# Reading a minibinder's interface with a polyketide cyclase

The starting design is an 82-residue minibinder that rests its first helix and second strand against a polyketide cyclase from Bacillaceae.

Target sequence: MTVYLSSQTISVFINRPAHEVYEYAYNMENFPQWVSFCQSIQKADEGDAWMMETPYCISEVRVAQKNSFGVLDHRSIPAPGVEICDAMRVITNGDGCEVFLTGFQMPGMSHDKFSQVITTGQQDLNNLKTVLEGRN

Starting binder: MKLDKNEIMENIFYADDDIVEKFFEFLEKNSGLKITKSKRKGWKFSYDFDKKVYRLYYKGKEYIATEEQFVKVAEAFLEAIQ

A model of the two together, with the target as the first chain:
């Protein structure tokens, strides 16, 4: 029997060039502007890590190294041995771009909780769209 | 059958709010953890990467636990609610 976690991919179209959306989202200082659970975020003293405060934990966060593929995967580590990877990517779509986010139902999470997490994720992507499309 | 350390931690960190609150009630009754006062009203799980301890917040209290202490109480809790 293969062991796996349930997953769901959500997306949003943003009517801005992919590069602009990528650079905005890559900048972790912008995280509180669109990520509903991010109460604050601070760059760690060393390395490329950031420390994010949420209502439920304080987590180390690392974003994928800057790249030309639109990859913005986040690794969140609230404690040693506990890690969440949220897969994220920005892809050109016509005159704008599509932002994809894949989440996994982690062990201990009910189906109802996972559904709430996904709904919140979609709202966060919609916030990202609003922020970026409102910049002029 | 028996959860390893990481599985124990995941089952606490990602649990629904009502399970997390029961965990804190269990922790208050069943652990000898160091307690200090806190301004935090709700619950929060925080790992202090510098001091390498868990700082757990519940109803105006801060509990300080090593990894071994946290895992032990978490494992006992998960067994108790099975």
């Amino acid at each position: 029997m293969t062991v796996y976690l349930s997953s769901q991919t959500i997306s949003v179209f943003i009517n801005r060039p992919a590069h602009e959306v990528y650079e905005y989202a890559y900048n972790m200082e912008n995280f509180p502007q669109w990520v509903s659970f991010c109460q604050s975020i601070q760059k760690a003293d060393e390395g490329d890590a950031w420390m994010m405060e949420t209502p439920y934990c304080i987590s180390e966060v690392r974003v994928a190294q800057k790249n030309s593929f639109g990859v913005l995967d986040h690794r969140s580590i609230p404690a040693p041995g506990v890690e969440i990877c949220d897969a994220m990517r920005v892809i050109t779509n016509g005159d704008g771009c599509e932002v994809f986010l894949t989440g996994f139902q982690m062990p201990g999470m009910s189906h109802d909780k996972f559904s709430q997490v996904i709904t919140t994720g979609q709202q966060d992507l919609n916030n990202l769209k609003t922020v970026l499309e409102g910049r002029n | 059958m028996k959860l390893d350390k990481n599985e124990i931690m995941e089952n606490i960190f990602y649990a629904d709010d009502d399970i997390v609150e029961k965990f804190f009630e269990f922790l208050e009754k069943n652990s000898g953890l160091k307690i200090t006062k806190s301004k935090r009203k709700g619950w929060k799980f925080s790992y202090d990467f510098d001091k390498k301890v868990y700082r757990l917040y519940y109803k105006g209290k801060e509990y300080i636990a090593t990894e071994e202490q946290f895992v032990k109480v978490a494992e006992a809790f998960l067994e108790a609610i099975q």

The helix lies against the target's P78–I84 and M106–M109 stretches, while the strand pairs with the backbone of target Y56. All structures and outcomes here are computed predictions, not laboratory measurements. Every change is made to the binder.

## Aromatic residues of the strand and helix

Q: Binder Y47, on the second strand, rests on target A79 and P80. What does Y47F do?

A: Predicted binding is essentially unchanged, and tyrosine stays. Phenylalanine keeps both contacts, suggesting that the hydroxyl adds little.

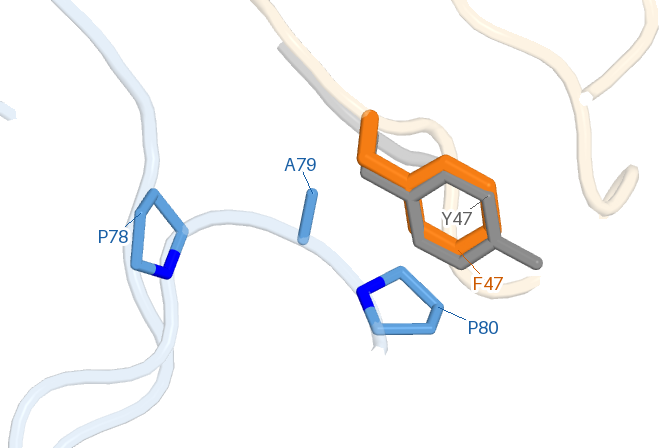
Y47F beside target P78, A79 and P80, with the old side chain gray, the new one orange and target residues blue. Dashes in these pictures mark polar contacts in a single prediction; the discussion ignores those that don't recur across predictions.

Q: Binder Y14, on the helix, lies against target V82, I84, M106 and M109. How does Y14R fare?

A: Predicted affinity decreases sharply. Arginine only grazes target I84, M109 and K113, probably because a flexible, charged side chain suits this nonpolar patch poorly.

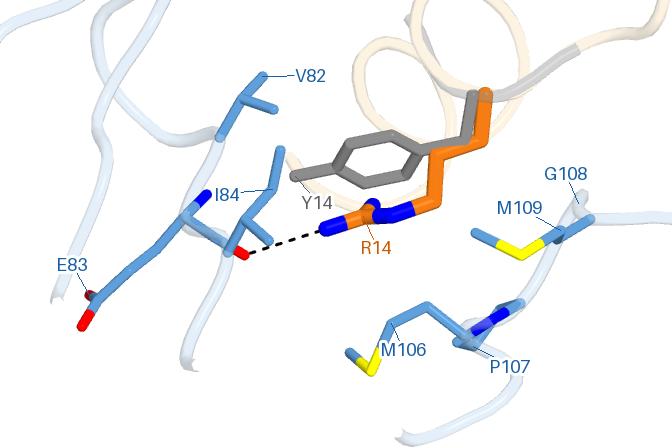
Y14R with target V82, I84, M106 and M109.

Q: What if the same tyrosine loses its hydroxyl, through Y14F?

A: Predicted binding is improved, making this mutant the best design so far. Phenylalanine meets the same hydrophobic residues, likely without the cost of burying a polar group.

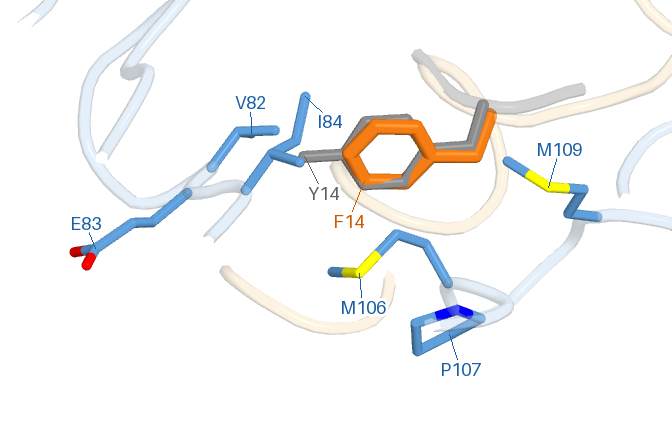
Y14F among target V82, I84, M106 and M109.

Q: Binder F14 now covers that patch, and binder F49, in a loop, touches target M51. What follows from F14V+F49Y?

A: The pair is predicted to impair binding. V14 reaches target M106, G108 and M109 but loses V82 and I84, while Y49 moves to target P80. Valine may be too short, though either change could be responsible.

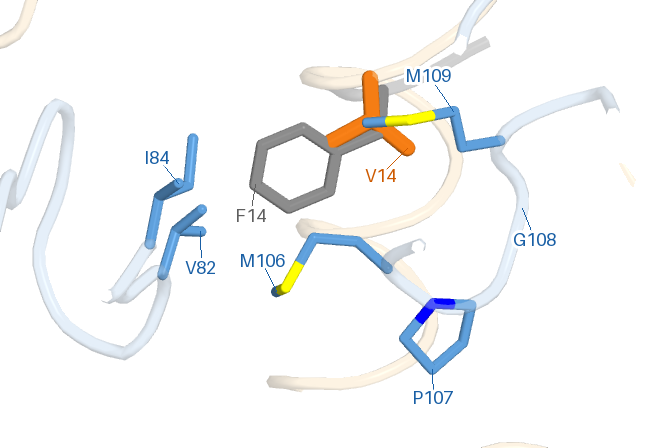
F14V with target V82, I84, M106, G108 and M109.

Q: Next to F14, the backbone of binder A15 hydrogen-bonds to target K113. What happens when both grow, in F14W+A15Y?

A: Predicted binding is reduced. The binder shifts, placing W14 on target Y56 and C57, and Y15 on target M109. The combined bulk may not fit the original arrangement.

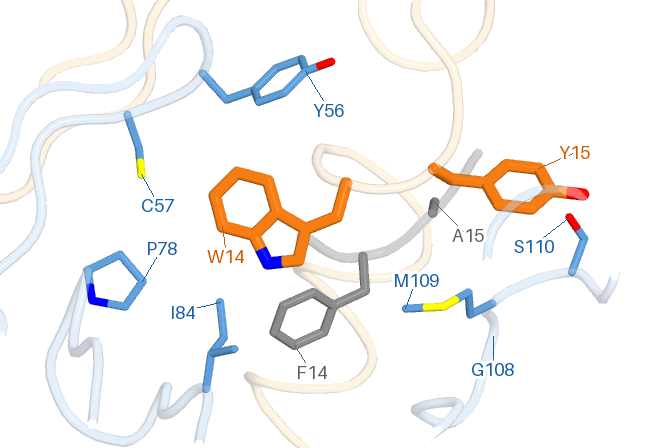
F14W+A15Y with target Y56, C57, I84 and M109.

## Polar side chains around the interface

Q: Binder D16, in the loop after the helix, hydrogen-bonds to target S110 and touches K113. On the strand, binder K44 forms a salt bridge with target E53, bonds to T54's backbone and lies along P55–C57. What about D16Y+K44V?

A: Predicted affinity decreases greatly. Y16 merely brushes the target, and V44 retains only target Y56. Losing polar interactions at both sites probably matters, but their shares cannot be separated.

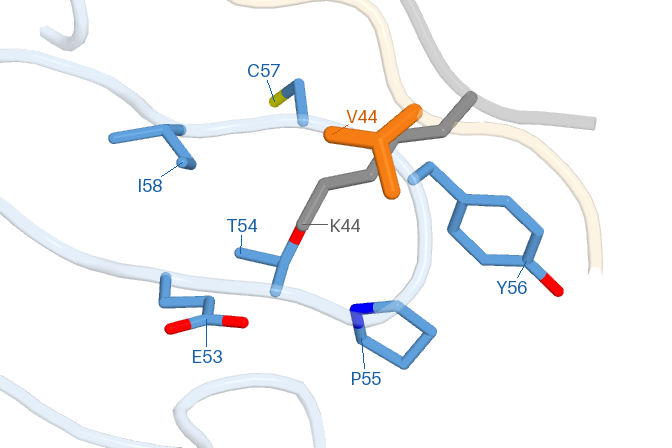
K44V beside target E53 through I58.

Q: What does D16N alone do, keeping the shape beside target S110 and K113 but removing the charge?

A: Predicted binding is strongly reduced. Asparagine holds no lasting contact, and binder F13 loses target P78 and A79. The carboxylate seems important, plausibly because it accepts hydrogen bonds from target S110 close to the positive K113.

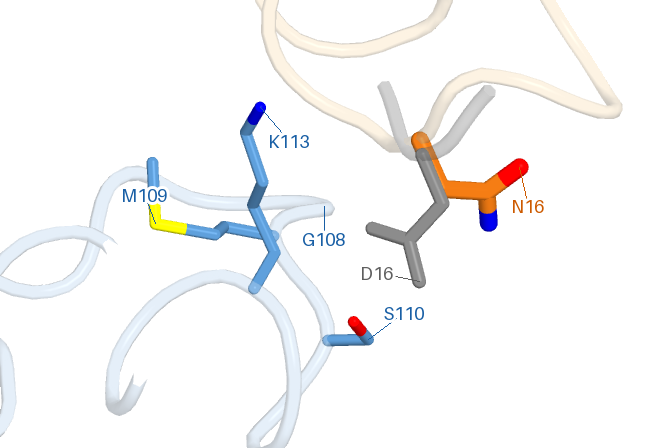
D16N near target S110 and K113.

Q: Early in the helix, binder N6 sits against target G81. How does N6Y compare?

A: It is predicted to impair binding. Tyrosine settles on target V82, while binder F13 loses target P78, A79 and V82. The new ring may gain its contact at F13's expense.

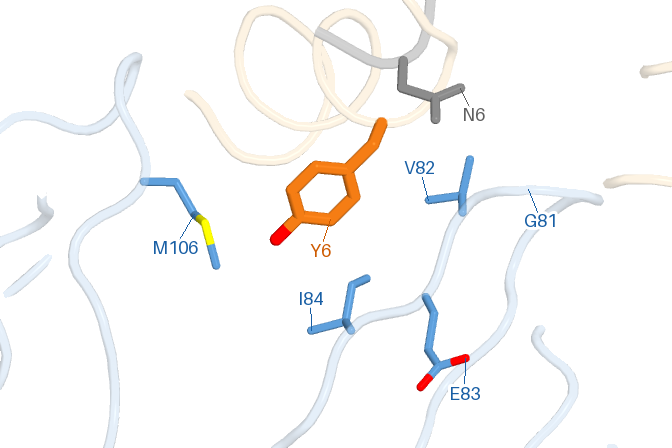
N6Y near target G81 and V82.

## Around the target's A79–V82 loop

Q: Back on the strand, binder Y47 still leans on target A79 and P80. What comes of Y47P?

A: Predicted affinity decreases. Proline touches target I58 instead. The missing aromatic ring is a likely cause, and proline's constrained backbone generally suits strands poorly.

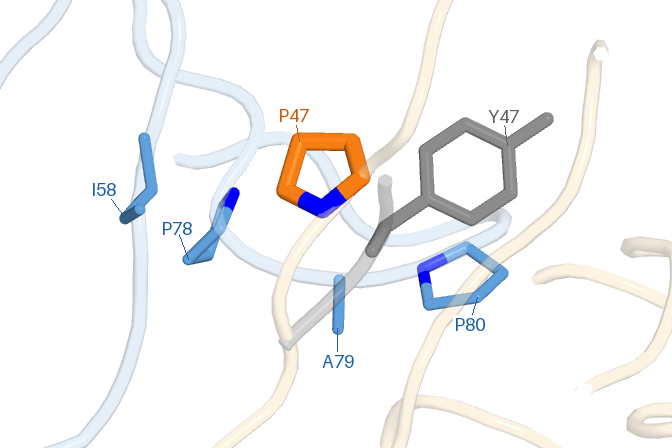
Y47P with target I58, A79 and P80.

Q: And Y47I, which offers the same loop a branched hydrophobic side chain?

A: Predicted binding is greatly reduced. Isoleucine still meets target A79 and P80, although binder Y54 loses target A79. The contacts do not explain so large a drop, but the variants together suggest that position 47 prefers an aromatic ring.

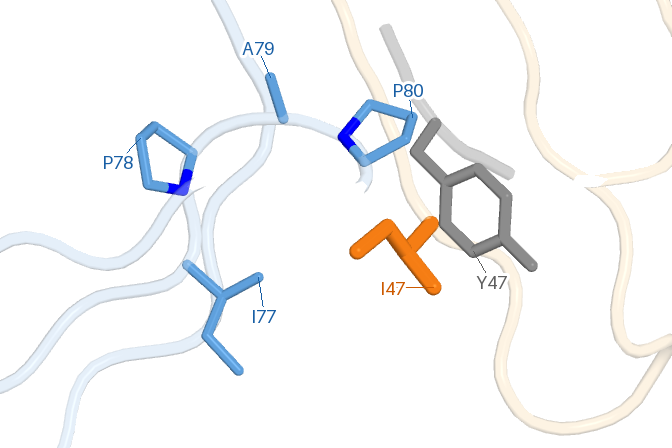
Y47I beside target I77 through P80.

Q: Binder M9, on the helix, only skims target V82. What is the effect of M9L?

A: Predicted affinity increases, and M9L joins Y14F in the best design so far. Leucine rests against target V82, perhaps because its compact, less flexible side chain settles there more readily.

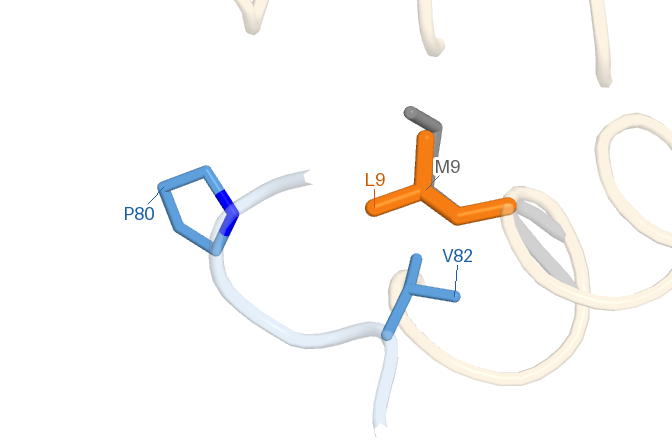
M9L with target P80 and V82.

## Hydrophobic contacts of the loops and helix

Q: Binder W43, in the loop before the second strand, lies against target Y56. How does W43Y fare?

A: Predicted binding is reduced. Tyrosine keeps the same partner, so the contacts give no clear explanation; tryptophan's broader ring may cover it better.

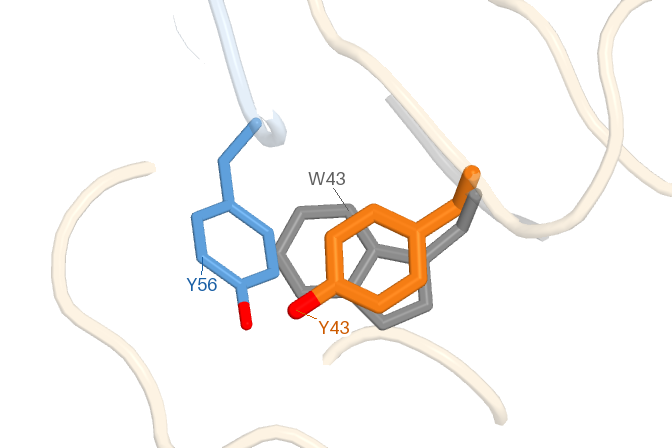
W43Y beside target Y56.

Q: Binder F14 spans target V82, I84, M106 and M109. What happens with F14L?

A: This change is predicted to impair binding. Leucine holds only target I84 and M106, and binder D16 loses some of its contacts. Being hydrophobic seems insufficient here without the ring's reach.

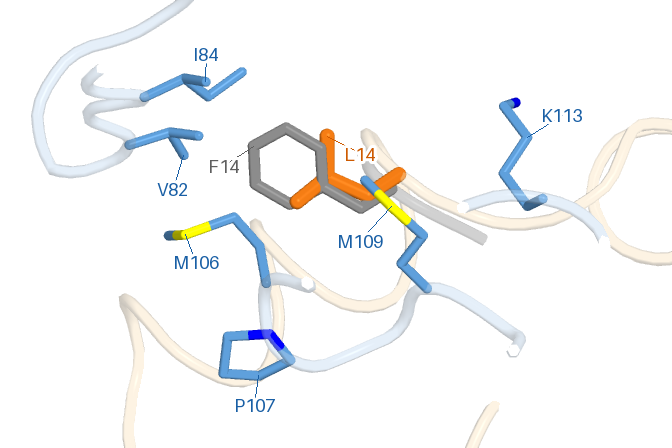
F14L among target V82, I84, M106 and M109.

Q: Binder F49 currently touches target M51 and P78. What does F49V do?

A: Predicted affinity decreases. Valine makes no persistent contact, probably because it is too short to reach the target from this loop.

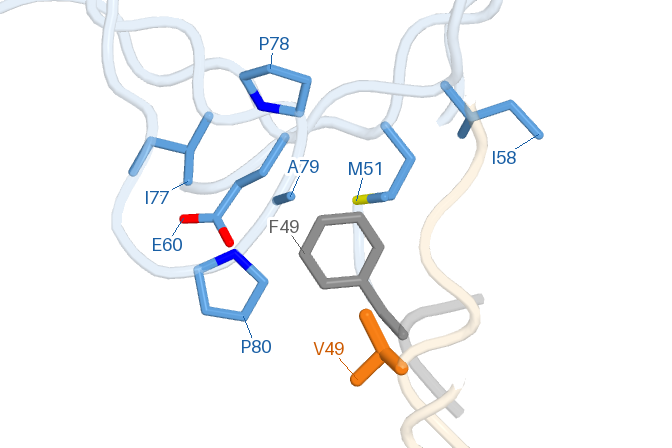
F49V with target M51, P78 and P80.

## The strand pairing and the helix face

Q: Binder N11, on the helix, grazes target P107 and G108, while binder K44 pairs with target E53 and touches Y56 and C57. What about N11W+K44Y?

A: Predicted binding is reduced. W11 lies against target P107 and G108, and Y44 covers target P55–C57 and bonds to the backbone of C57 and I58. However, the salt bridge disappears and binder F14 loses target M109. These losses may outweigh the gains, though neither change is tested alone.

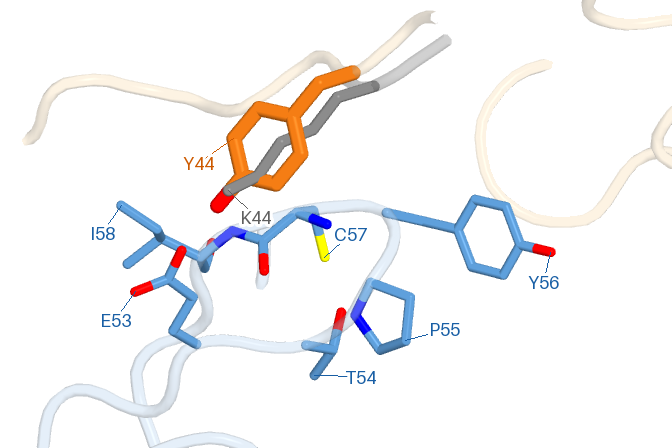
K44Y with target E53, Y56, C57 and I58.

Q: Binder F45 shares a backbone hydrogen bond with target Y56, and binder S46 scarcely reaches target I58. What follows from F45I+S46V?

A: The pair is predicted to improve binding, and both changes enter the best design so far. I45 keeps the backbone bond, V46 nestles against target I58, and binder F49 gains target P80. Added nonpolar contact and the strand preference of β-branched residues may both help, so the credit belongs to the pair.

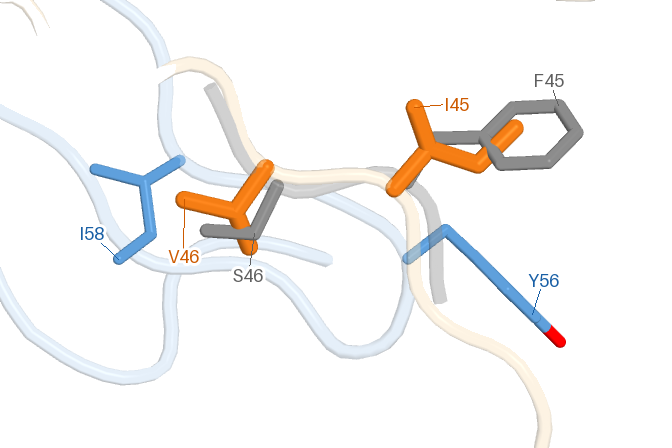
F45I+S46V beside target Y56 and I58.

Q: On the helix, binder E10 rests on target P107. What does removing its charge with E10Q do?

A: Predicted binding is about the same, so glutamate stays. Glutamine makes the same contact, which apparently needs no charge.

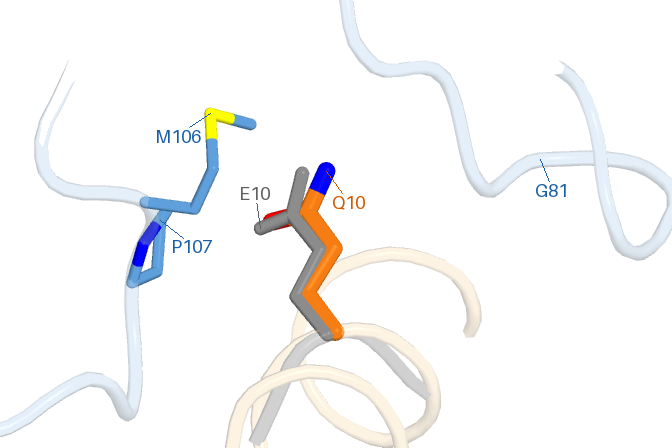
E10Q near target G81, M106 and P107.

Q: Binder N11 lightly touches target P107 and G108. How does N11S compare?

A: Predicted affinity is effectively unchanged, and asparagine is kept. Serine touches the same residues just as lightly, suggesting a peripheral position. Binder D16 loses its bond to the backbone of target S110, so that loss alone need not be costly.

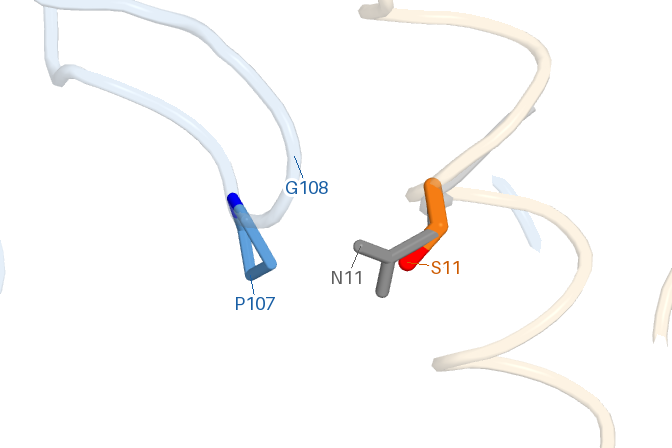
N11S beside target P107 and G108.

Q: Binder F13, also on the helix, sits against target P78, A79 and V82. What is the effect of F13A?

A: Predicted binding is severely reduced. Alanine has no stable contact with the target; its methyl group likely leaves bare the nonpolar surface that the ring covers.

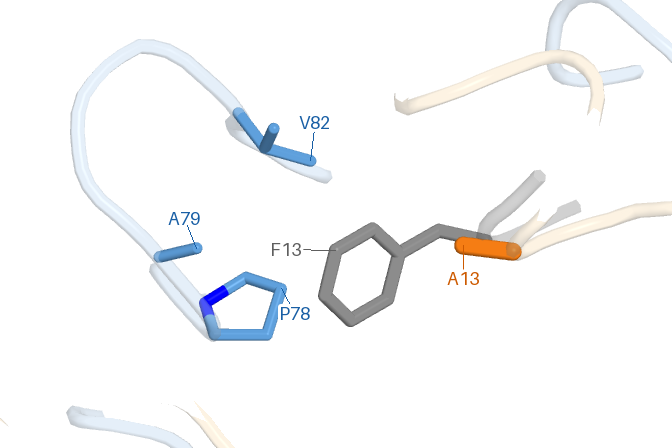
F13A with target P78, A79 and V82.

## The whole interface

The best design overall carries M9L+Y14F+F45I+S46V. Its predicted binding is greatly improved over the start, and its interface is modelled with confidence.

Final binder: MKLDKNEILENIFFADDDIVEKFFEFLEKNSGLKITKSKRKGWKIVYDFDKKVYRLYYKGKEYIATEEQFVKVAEAFLEAIQ

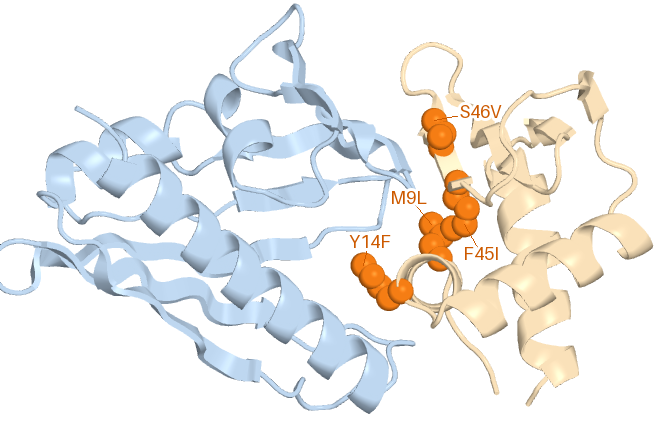
The final complex, with the target pale blue, the binder pale orange and side chains that differ from the start as orange spheres.

On the binder's helix, the predictions favor well-fitted nonpolar side chains: L9 against target V82, F13 against target P78, A79 and V82, and F14 across target V82, I84, M106 and M109. Along and beside the strand, they favor a broad ring at 43, the β-branched pair I45 and V46, tyrosine or phenylalanine at 47, and phenylalanine at 49.

Among charged residues, they strongly favor binder D16 beside target S110. Binder K44 facing target E53 also looks worth keeping, though it is only ever changed alongside another residue. Binder positions 10 and 11 tolerate the modest polar changes tried.

The predictions argue against arginine or leucine at binder position 14, a neutral amide at 16, tyrosine at 6, a smaller ring at 43, and removing the aromatic rings at 13, 47 or 49.